Researcher: The target is a phosphopantetheine attachment site from Streptosporangiaceae, possibly one domain of a larger protein: MRERVAELVSKASGGDLAVADILAAECSLPALGLTSIAYLRLIDLLEVEFDCDVDLDGGHLDTLDGLVEHIAGQRK

The starting design is a 72-residue minibinder: SMRQLRYARRAFRIIVFVAGKRLPGSPEKAREALEKAEELFRVALQRPTPLSKIDNAVAKVDAFIEELLRQQ

The two are predicted to dock like this:
Amino acid sequence: MRERVAELVSKASGGDLAVADILAAECSLPALGLTSIAYLRLIDLLEVEFDCDVDLDGGHLDTLDGLVEHIAGQRK
Amino acid sequence: SMRQLRYARRAFRIIVFVAGKRLPGSPEKAREALEKAEELFRVALQRPTPLSKIDNAVAKVDAFIEELLRQQ
């Protein structure tokens, strides 16, 4: 799951962020340069891929691991 | 329309989050980014519009945030 989510983050960035850099990052996704428009695309990609509703509140958007944990918690 | 408002609200929440993370040492510049977003969304929502107009407004806010970052 973590690798797939990182692939979707890279796709949402238009390829500006490499998957390897996302996987290795110890800083937040905005600090890596992920933009607001990329986040809007990312949320759509995640909701389609994982058939979920991403909660914009609660700090889930900050890091790759935060997104992965949030999505994993929504799956049954 | 409710669909436009819901999408714009989602986009605005994302902008608040991103501006806060990218401009943490400058509450004034973060406020400027949010004011820019409010202006662009107000204009975009004056009439029934495709969601791509909201996307364009978000991209303009991203460009504005980059401009504010360059001023630092």

Where do they meet?

Modeller: Binder helix 1 lies across a largely nonpolar target patch that includes Pro30, Tyr39, Leu40, Ile43 and Leu56, bordered by acidic residues. Binder helix 3 meets target Thr35, Ser36 and Ile37, where a target helix begins. All structures are predicted, and outcomes rest on their computed interface scores, not on measurements.

Researcher: What happens with Ala11 to Leu and Ile14 to Phe, in binder helix 1?

Modeller: The variant is far inferior by the score. Ala11 originally rests on target Leu40, and Ile14 fits among target Ser36, Tyr39, Leu40 and Ile43. With both enlarged, no reliable pose emerges, which suggests there is little spare room. The start remains the working design.

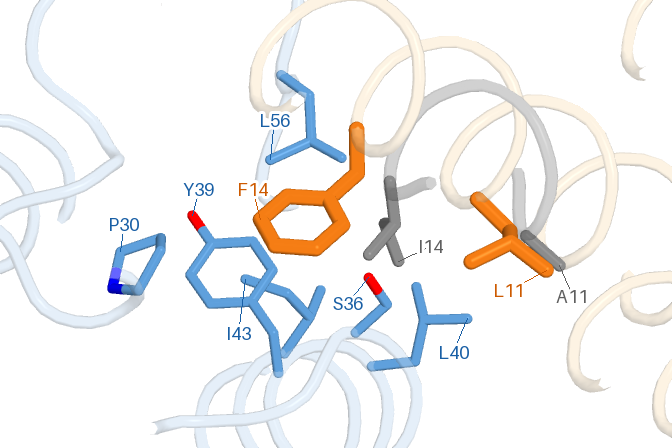
Ala11 to Leu and Ile14 to Phe, with old side chains gray, new ones orange, and target residues, including Tyr39, Leu40 and Ile43, blue. Only one of the repeated predictions is pictured each time, with dashes for its possible hydrogen bonds; the text counts only contacts that most of the models share.

Researcher: And Ile15 to Val in helix 1, with Ala59 to Arg in helix 3?

Modeller: That is superior by the score and becomes the working design. Val15 packs against target Ser36, which isoleucine only grazes. Arg59 reaches target Ile37, whereas alanine has no stable contact. The added packing may outweigh having the like-charged target Arg41 nearby, though neither mutation can be credited alone.

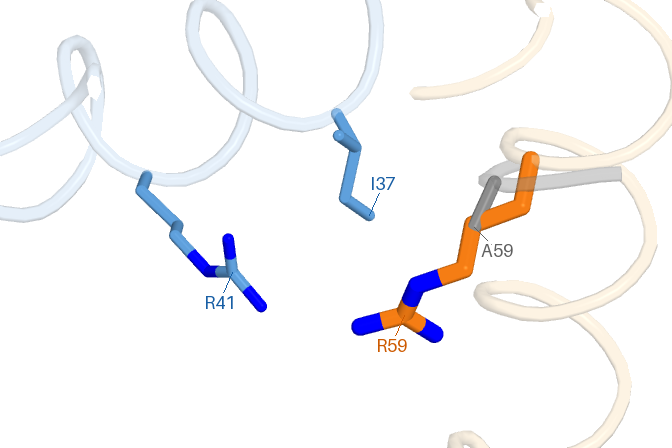
Ala59 to Arg, with target Ile37 and Arg41.

Researcher: What about Arg10 to Lys in helix 1, plus Arg59 to Phe?

Modeller: By the score, it is inferior to the working design. Lys10 preserves the salt bridge to target Glu47 and the contact with Leu56, and adds Leu40. Phe59, however, loses target Ile37, and binder Val15 slips off target Ser36. Those losses may explain the drop.

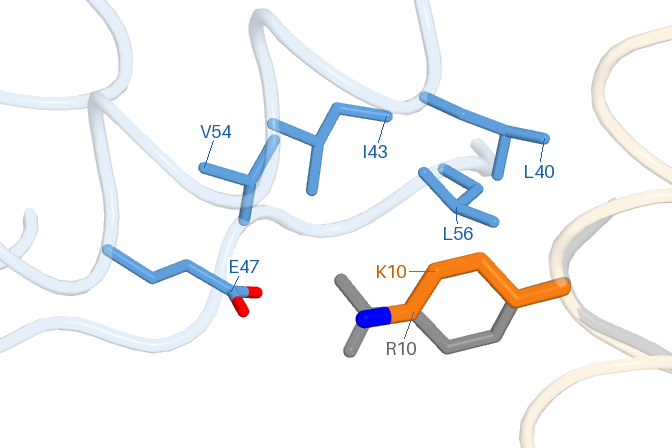
Arg10 to Lys, with target Leu40, Glu47 and Leu56.

Researcher: Further along helix 1, how do Lys21 to Asn and Arg22 to Gln fare?

Modeller: They come out inferior by the score. Both positions still touch target Pro30, and Gln22 retains the hydrogen bond to its backbone. The short, neutral Asn21 gives up lysine's salt bridge to target Asp62, a possible cost, and binder Phe17 and Val18 also lose some packing.

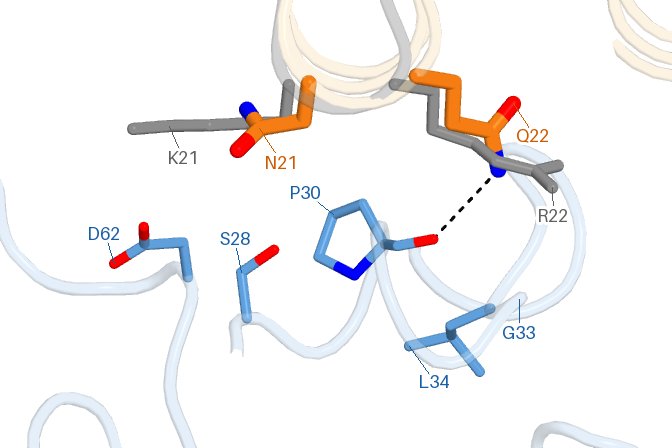
Lys21 to Asn and Arg22 to Gln, with target Pro30 and Asp62.

Researcher: Take Arg10 to Leu with Val58 to Arg, in helix 3.

Modeller: The score rates this far inferior, and the binder cannot be placed confidently. Leucine cannot replace the salt bridge to target Glu47, while arginine puts a long, charged chain where valine sits against target Ser36 and Ile37. Either could be responsible.

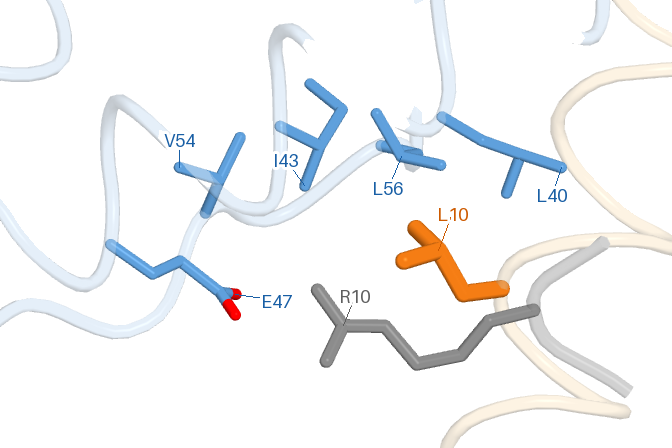
Arg10 to Leu, with target Glu47 and Leu56.

Researcher: What do Val58 to Tyr and Arg59 to Glu do?

Modeller: They make the design far inferior by the score. Both original residues lean on target Ile37, but the variant has no dependable pose. Glutamate might be expected to suit target Arg41, so I suspect tyrosine's bulk, although losing arginine's packing could also matter.

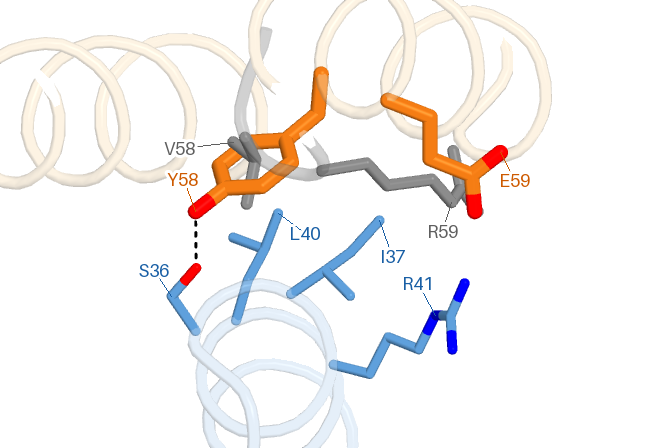
Val58 to Tyr and Arg59 to Glu, with target Ser36, Ile37 and Arg41.

Researcher: And Val15 to Tyr with Phe17 to His, both in helix 1?

Modeller: Far inferior by the score. Phe17 spans target Pro30, Tyr39, Leu61 and Asp62, and the smaller, more polar histidine keeps only Asp62. Tyr15 merely brushes target Ser36. Binder Arg6 gains a salt bridge to target Glu47, apparently too little to repay the lost packing.

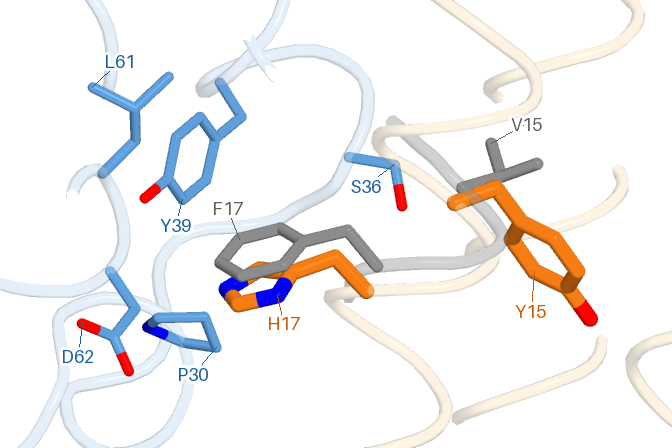
Val15 to Tyr and Phe17 to His, with target Pro30, Ser36, Tyr39, Leu61 and Asp62.

Researcher: How about Phe17 to Leu with Val58 to Trp?

Modeller: This pair is also far inferior by the score, with no trustworthy pose. Leucine is nonpolar but lacks the broad ring that meets target Pro30 and Tyr39, and tryptophan may overfill valine's place beside target Ser36 and Ile37.

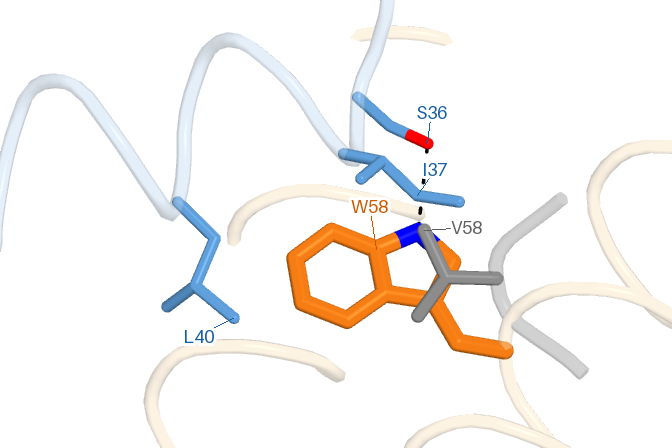
Val58 to Trp, with target Ser36, Ile37 and Leu40.

Researcher: What comes of Tyr7 to Leu and Arg10 to Phe, early in helix 1?

Modeller: A variant far inferior by the score. Leu7 loses tyrosine's contact with target Leu40. Phe10 covers target Leu40, Ile43 and Leu56 but forfeits the salt bridge to Glu47. Extra nonpolar contact seems not to compensate for these losses.

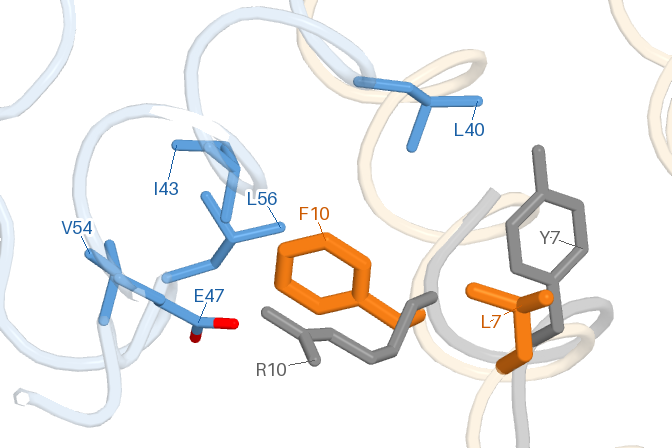
Tyr7 to Leu and Arg10 to Phe, with target Leu40, Ile43, Glu47 and Leu56.

Researcher: Consider Arg10 to Gln with Val58 to Leu.

Modeller: By the score, that is far inferior. Gln10 loses the salt bridge to target Glu47 and only skims Val54 and Leu56. Leu58 keeps target Ser36 and Ile37 and adds Leu40, while packing shifts along binder helix 1. The missing charge is a plausible cause, but leucine may contribute.

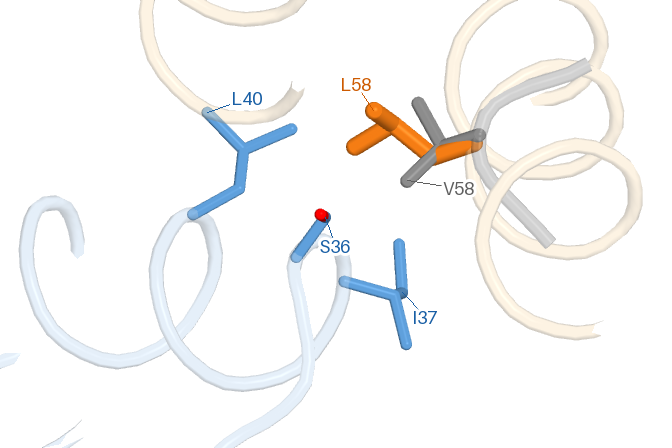
Val58 to Leu, with target Ser36, Ile37 and Leu40.

Researcher: What about Arg13 to Lys and Arg22 to Ala, in helix 1?

Modeller: The result is superior by the score, so both mutations join the working design. Lys13 keeps arginine's contact with target Leu56 and its salt bridge to Asp57, and now also packs against Asp57. Ala22 surrenders the backbone hydrogen bond to target Pro30, and binder Tyr7 loosens from target Leu40. Lysine may fit more neatly, but the contacts do not fully explain the gain.

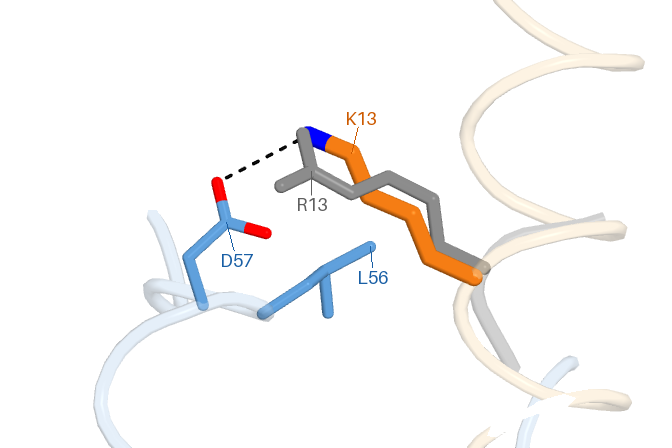
Arg13 to Lys, with target Leu56 and Asp57.

Researcher: And Val15 to Ile, with Asp55 to Glu in helix 3?

Modeller: Against the updated working design, it is inferior by the score. Glu55 touches target Ile37 just as aspartate does, while Ile15 hardly meets target Ser36. This fits a preference for valine, although the longer acid could share the blame.

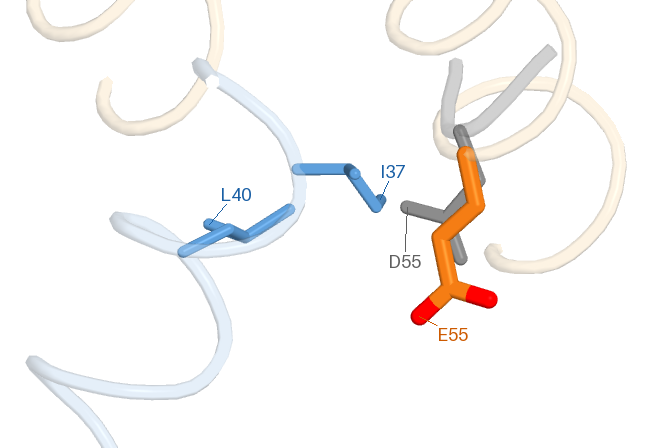
Asp55 to Glu, with target Ile37 and Leu40.

Researcher: How do Ala44 to Met in helix 2 and Phe64 to Leu in helix 3 compare?

Modeller: They are about level by the score. Neither position has a lasting target contact before or after, which probably explains it. The working design stays as it is.

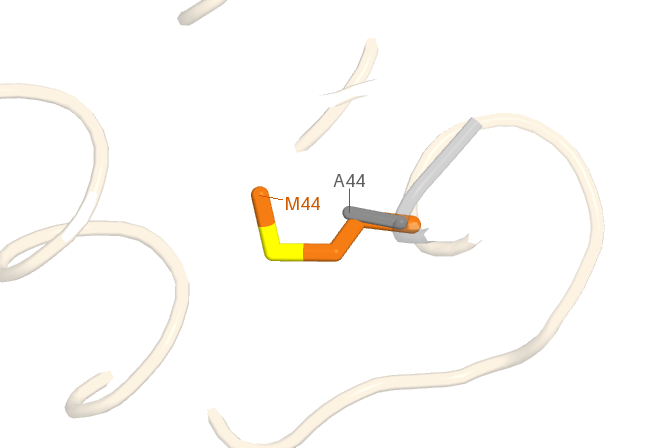
Ala44 to Met, with no target residue close enough to draw.

Researcher: And Leu51 to Phe in helix 3, again with Phe64 to Leu?

Modeller: The score is essentially unchanged, and neither is kept. Both positions stay off the interface. Elsewhere, binder Arg6 gains a salt bridge to target Asp53 and binder Tyr7 regains target Leu40, while binder Val15 loses target Ser36.

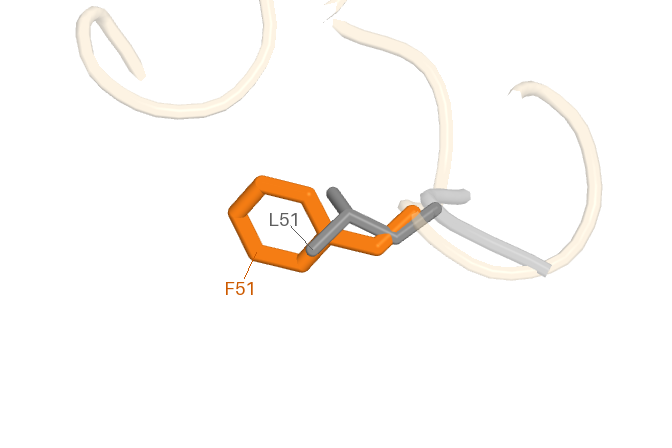
Leu51 to Phe, with no target residue within drawing range.

Researcher: What of Gln4 to Glu and Phe12 to Tyr, in helix 1?

Modeller: Comparable by the score, and not carried forward. Neither the old nor the new side chains engage the target steadily. Binder Val15 again loses target Ser36, so that contact alone seems not to be decisive.

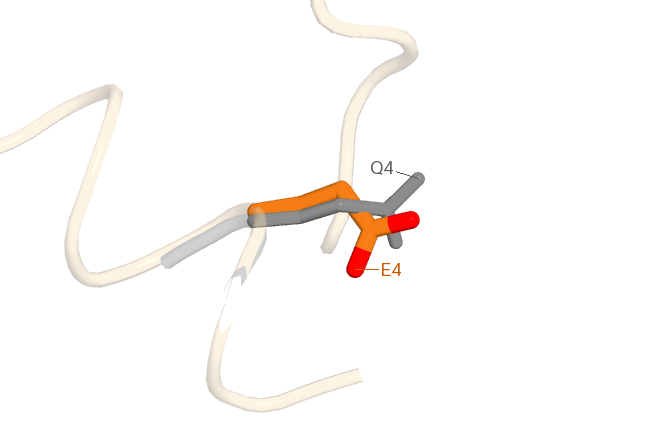
Gln4 to Glu, with no target residue near enough to show.

Researcher: Take Asp55 to Trp with Arg59 to Tyr.

Modeller: That variant is inferior by the score. Trp55 meets target Ile37 as aspartate does, gaining no new partner for its size. Tyr59 scarcely reaches that residue, and binder Val15 leaves target Ser36. Arginine's flexible chain may settle against target Ile37 more easily than a ring.

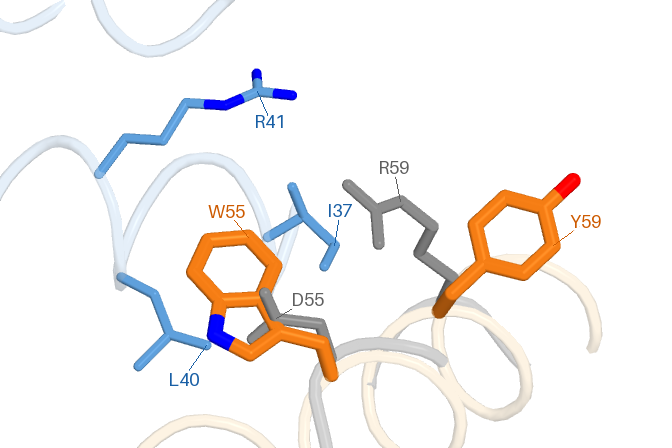
Asp55 to Trp and Arg59 to Tyr, with target Ile37, Leu40 and Arg41.

Researcher: What happens with Tyr7 to Leu and the binder's Asp62 to Ser, in helix 3?

Modeller: It proves far inferior by the score, leaving the pose uncertain. Binder Asp62 normally hydrogen-bonds to the backbone of target Ser36 and Ile37 and to the Ser36 side chain. A carboxylate suits the exposed amide groups at a helix's start, and serine is shorter and uncharged. Since Tyr7 only grazes target Leu40 by now, losing aspartate is the likelier cause.

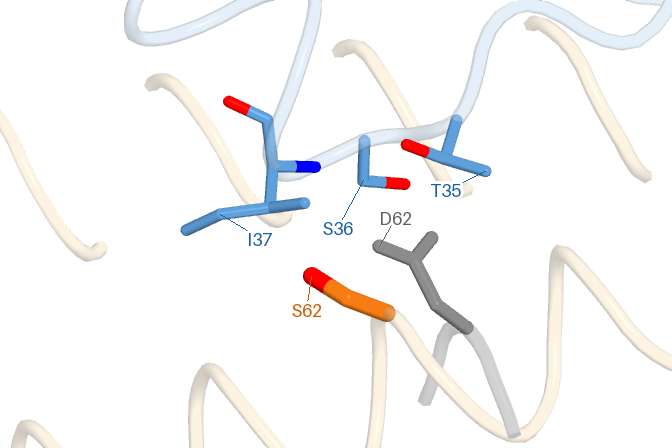
Binder Asp62 to Ser, laid onto the earlier design's pose, with target Thr35, Ser36 and Ile37.

Researcher: And Phe17 to Tyr with Lys21 to Arg?

Modeller: The score puts it far inferior. Tyr17 keeps phenylalanine's partners and adds hydrogen bonds to target Asp62, while Arg21 stays on target Pro30 and gains a salt bridge to that same aspartate. The contacts do not explain the drop, though burying a hydroxyl might carry a cost.

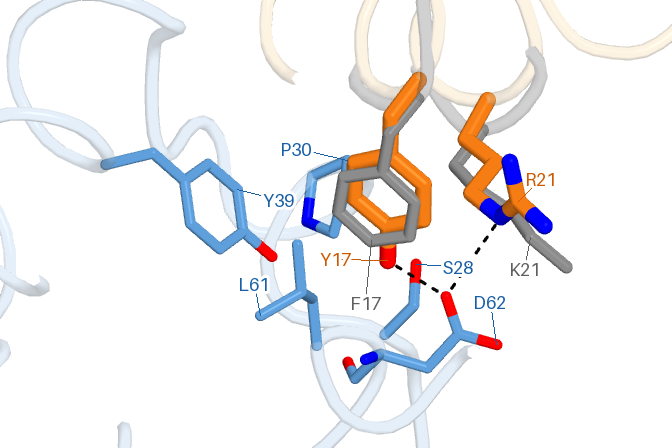
Phe17 to Tyr and Lys21 to Arg, with target Pro30, Tyr39, Leu61 and Asp62.

Researcher: How about Val58 to Pro with binder Asp62 to Glu?

Modeller: Far inferior by the score, with no convincing pose. Valine now packs against target Ser36, Ile37 and Leu40, and proline may distort the helix there. Glutamate keeps the charge, but its extra length may misalign the hydrogen bonds to target Ser36 and Ile37.

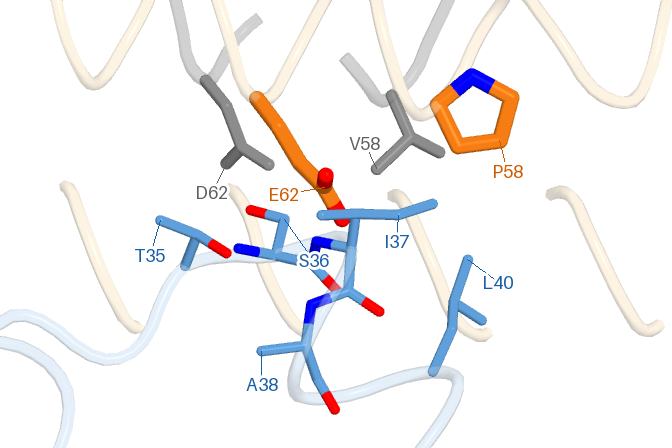
Val58 to Pro and binder Asp62 to Glu, laid onto the earlier design's pose, with target Thr35, Ser36, Ile37 and Leu40.

Researcher: Which design is best overall?

Modeller: The one carrying Arg13 to Lys, Ile15 to Val, Arg22 to Ala and Ala59 to Arg. It is far superior to the start by the score, and its predicted interface is confident: SMRQLRYARRAFKIVVFVAGKALPGSPEKAREALEKAEELFRVALQRPTPLSKIDNAVRKVDAFIEELLRQQ

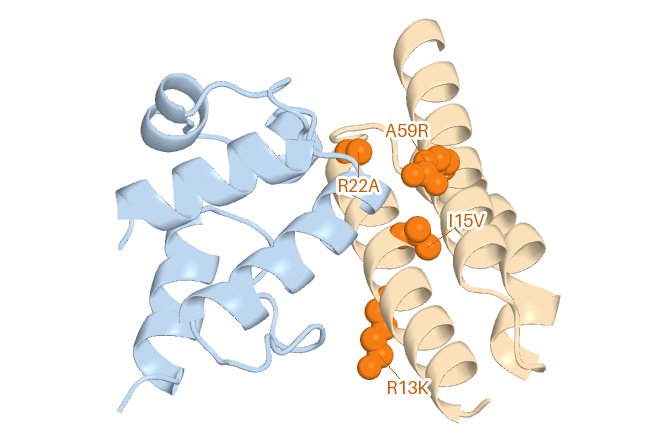
The final complex, with the target pale blue, the binder pale orange, and side chains that differ from the start as orange spheres.

Researcher: So what does this target want from a binder?

Modeller: The mutations come in pairs, so individual preferences are inferences. On binder helix 1, the predictions favor a closely fitted nonpolar center: small Ala11 against target Leu40, Ile14 and Val18 against target Ser36 and Tyr39, and Phe17's plain ring among target Pro30, Tyr39 and Leu61. Compact Val15 sits alongside, and Lys21 rests on target Pro30. They also favor positive charges facing the acidic border, with binder Arg10 at target Glu47 and binder Lys13 at target Asp57. Alanine suffices at binder position 22.

On helix 3, they favor binder Asp62 capping the target helix at Ser36 and Ile37, a compact Val58 beside it, and Asp55 and Arg59 against target Ile37.

They weigh against extra bulk at binder positions 11, 14 and 58, proline at 58, a neutral residue at 10, rings at 59, and replacing binder Phe17 or Asp62 even with close relatives. The changes away from the interface make little difference, and extra contacts alone do not ensure stronger predicted binding.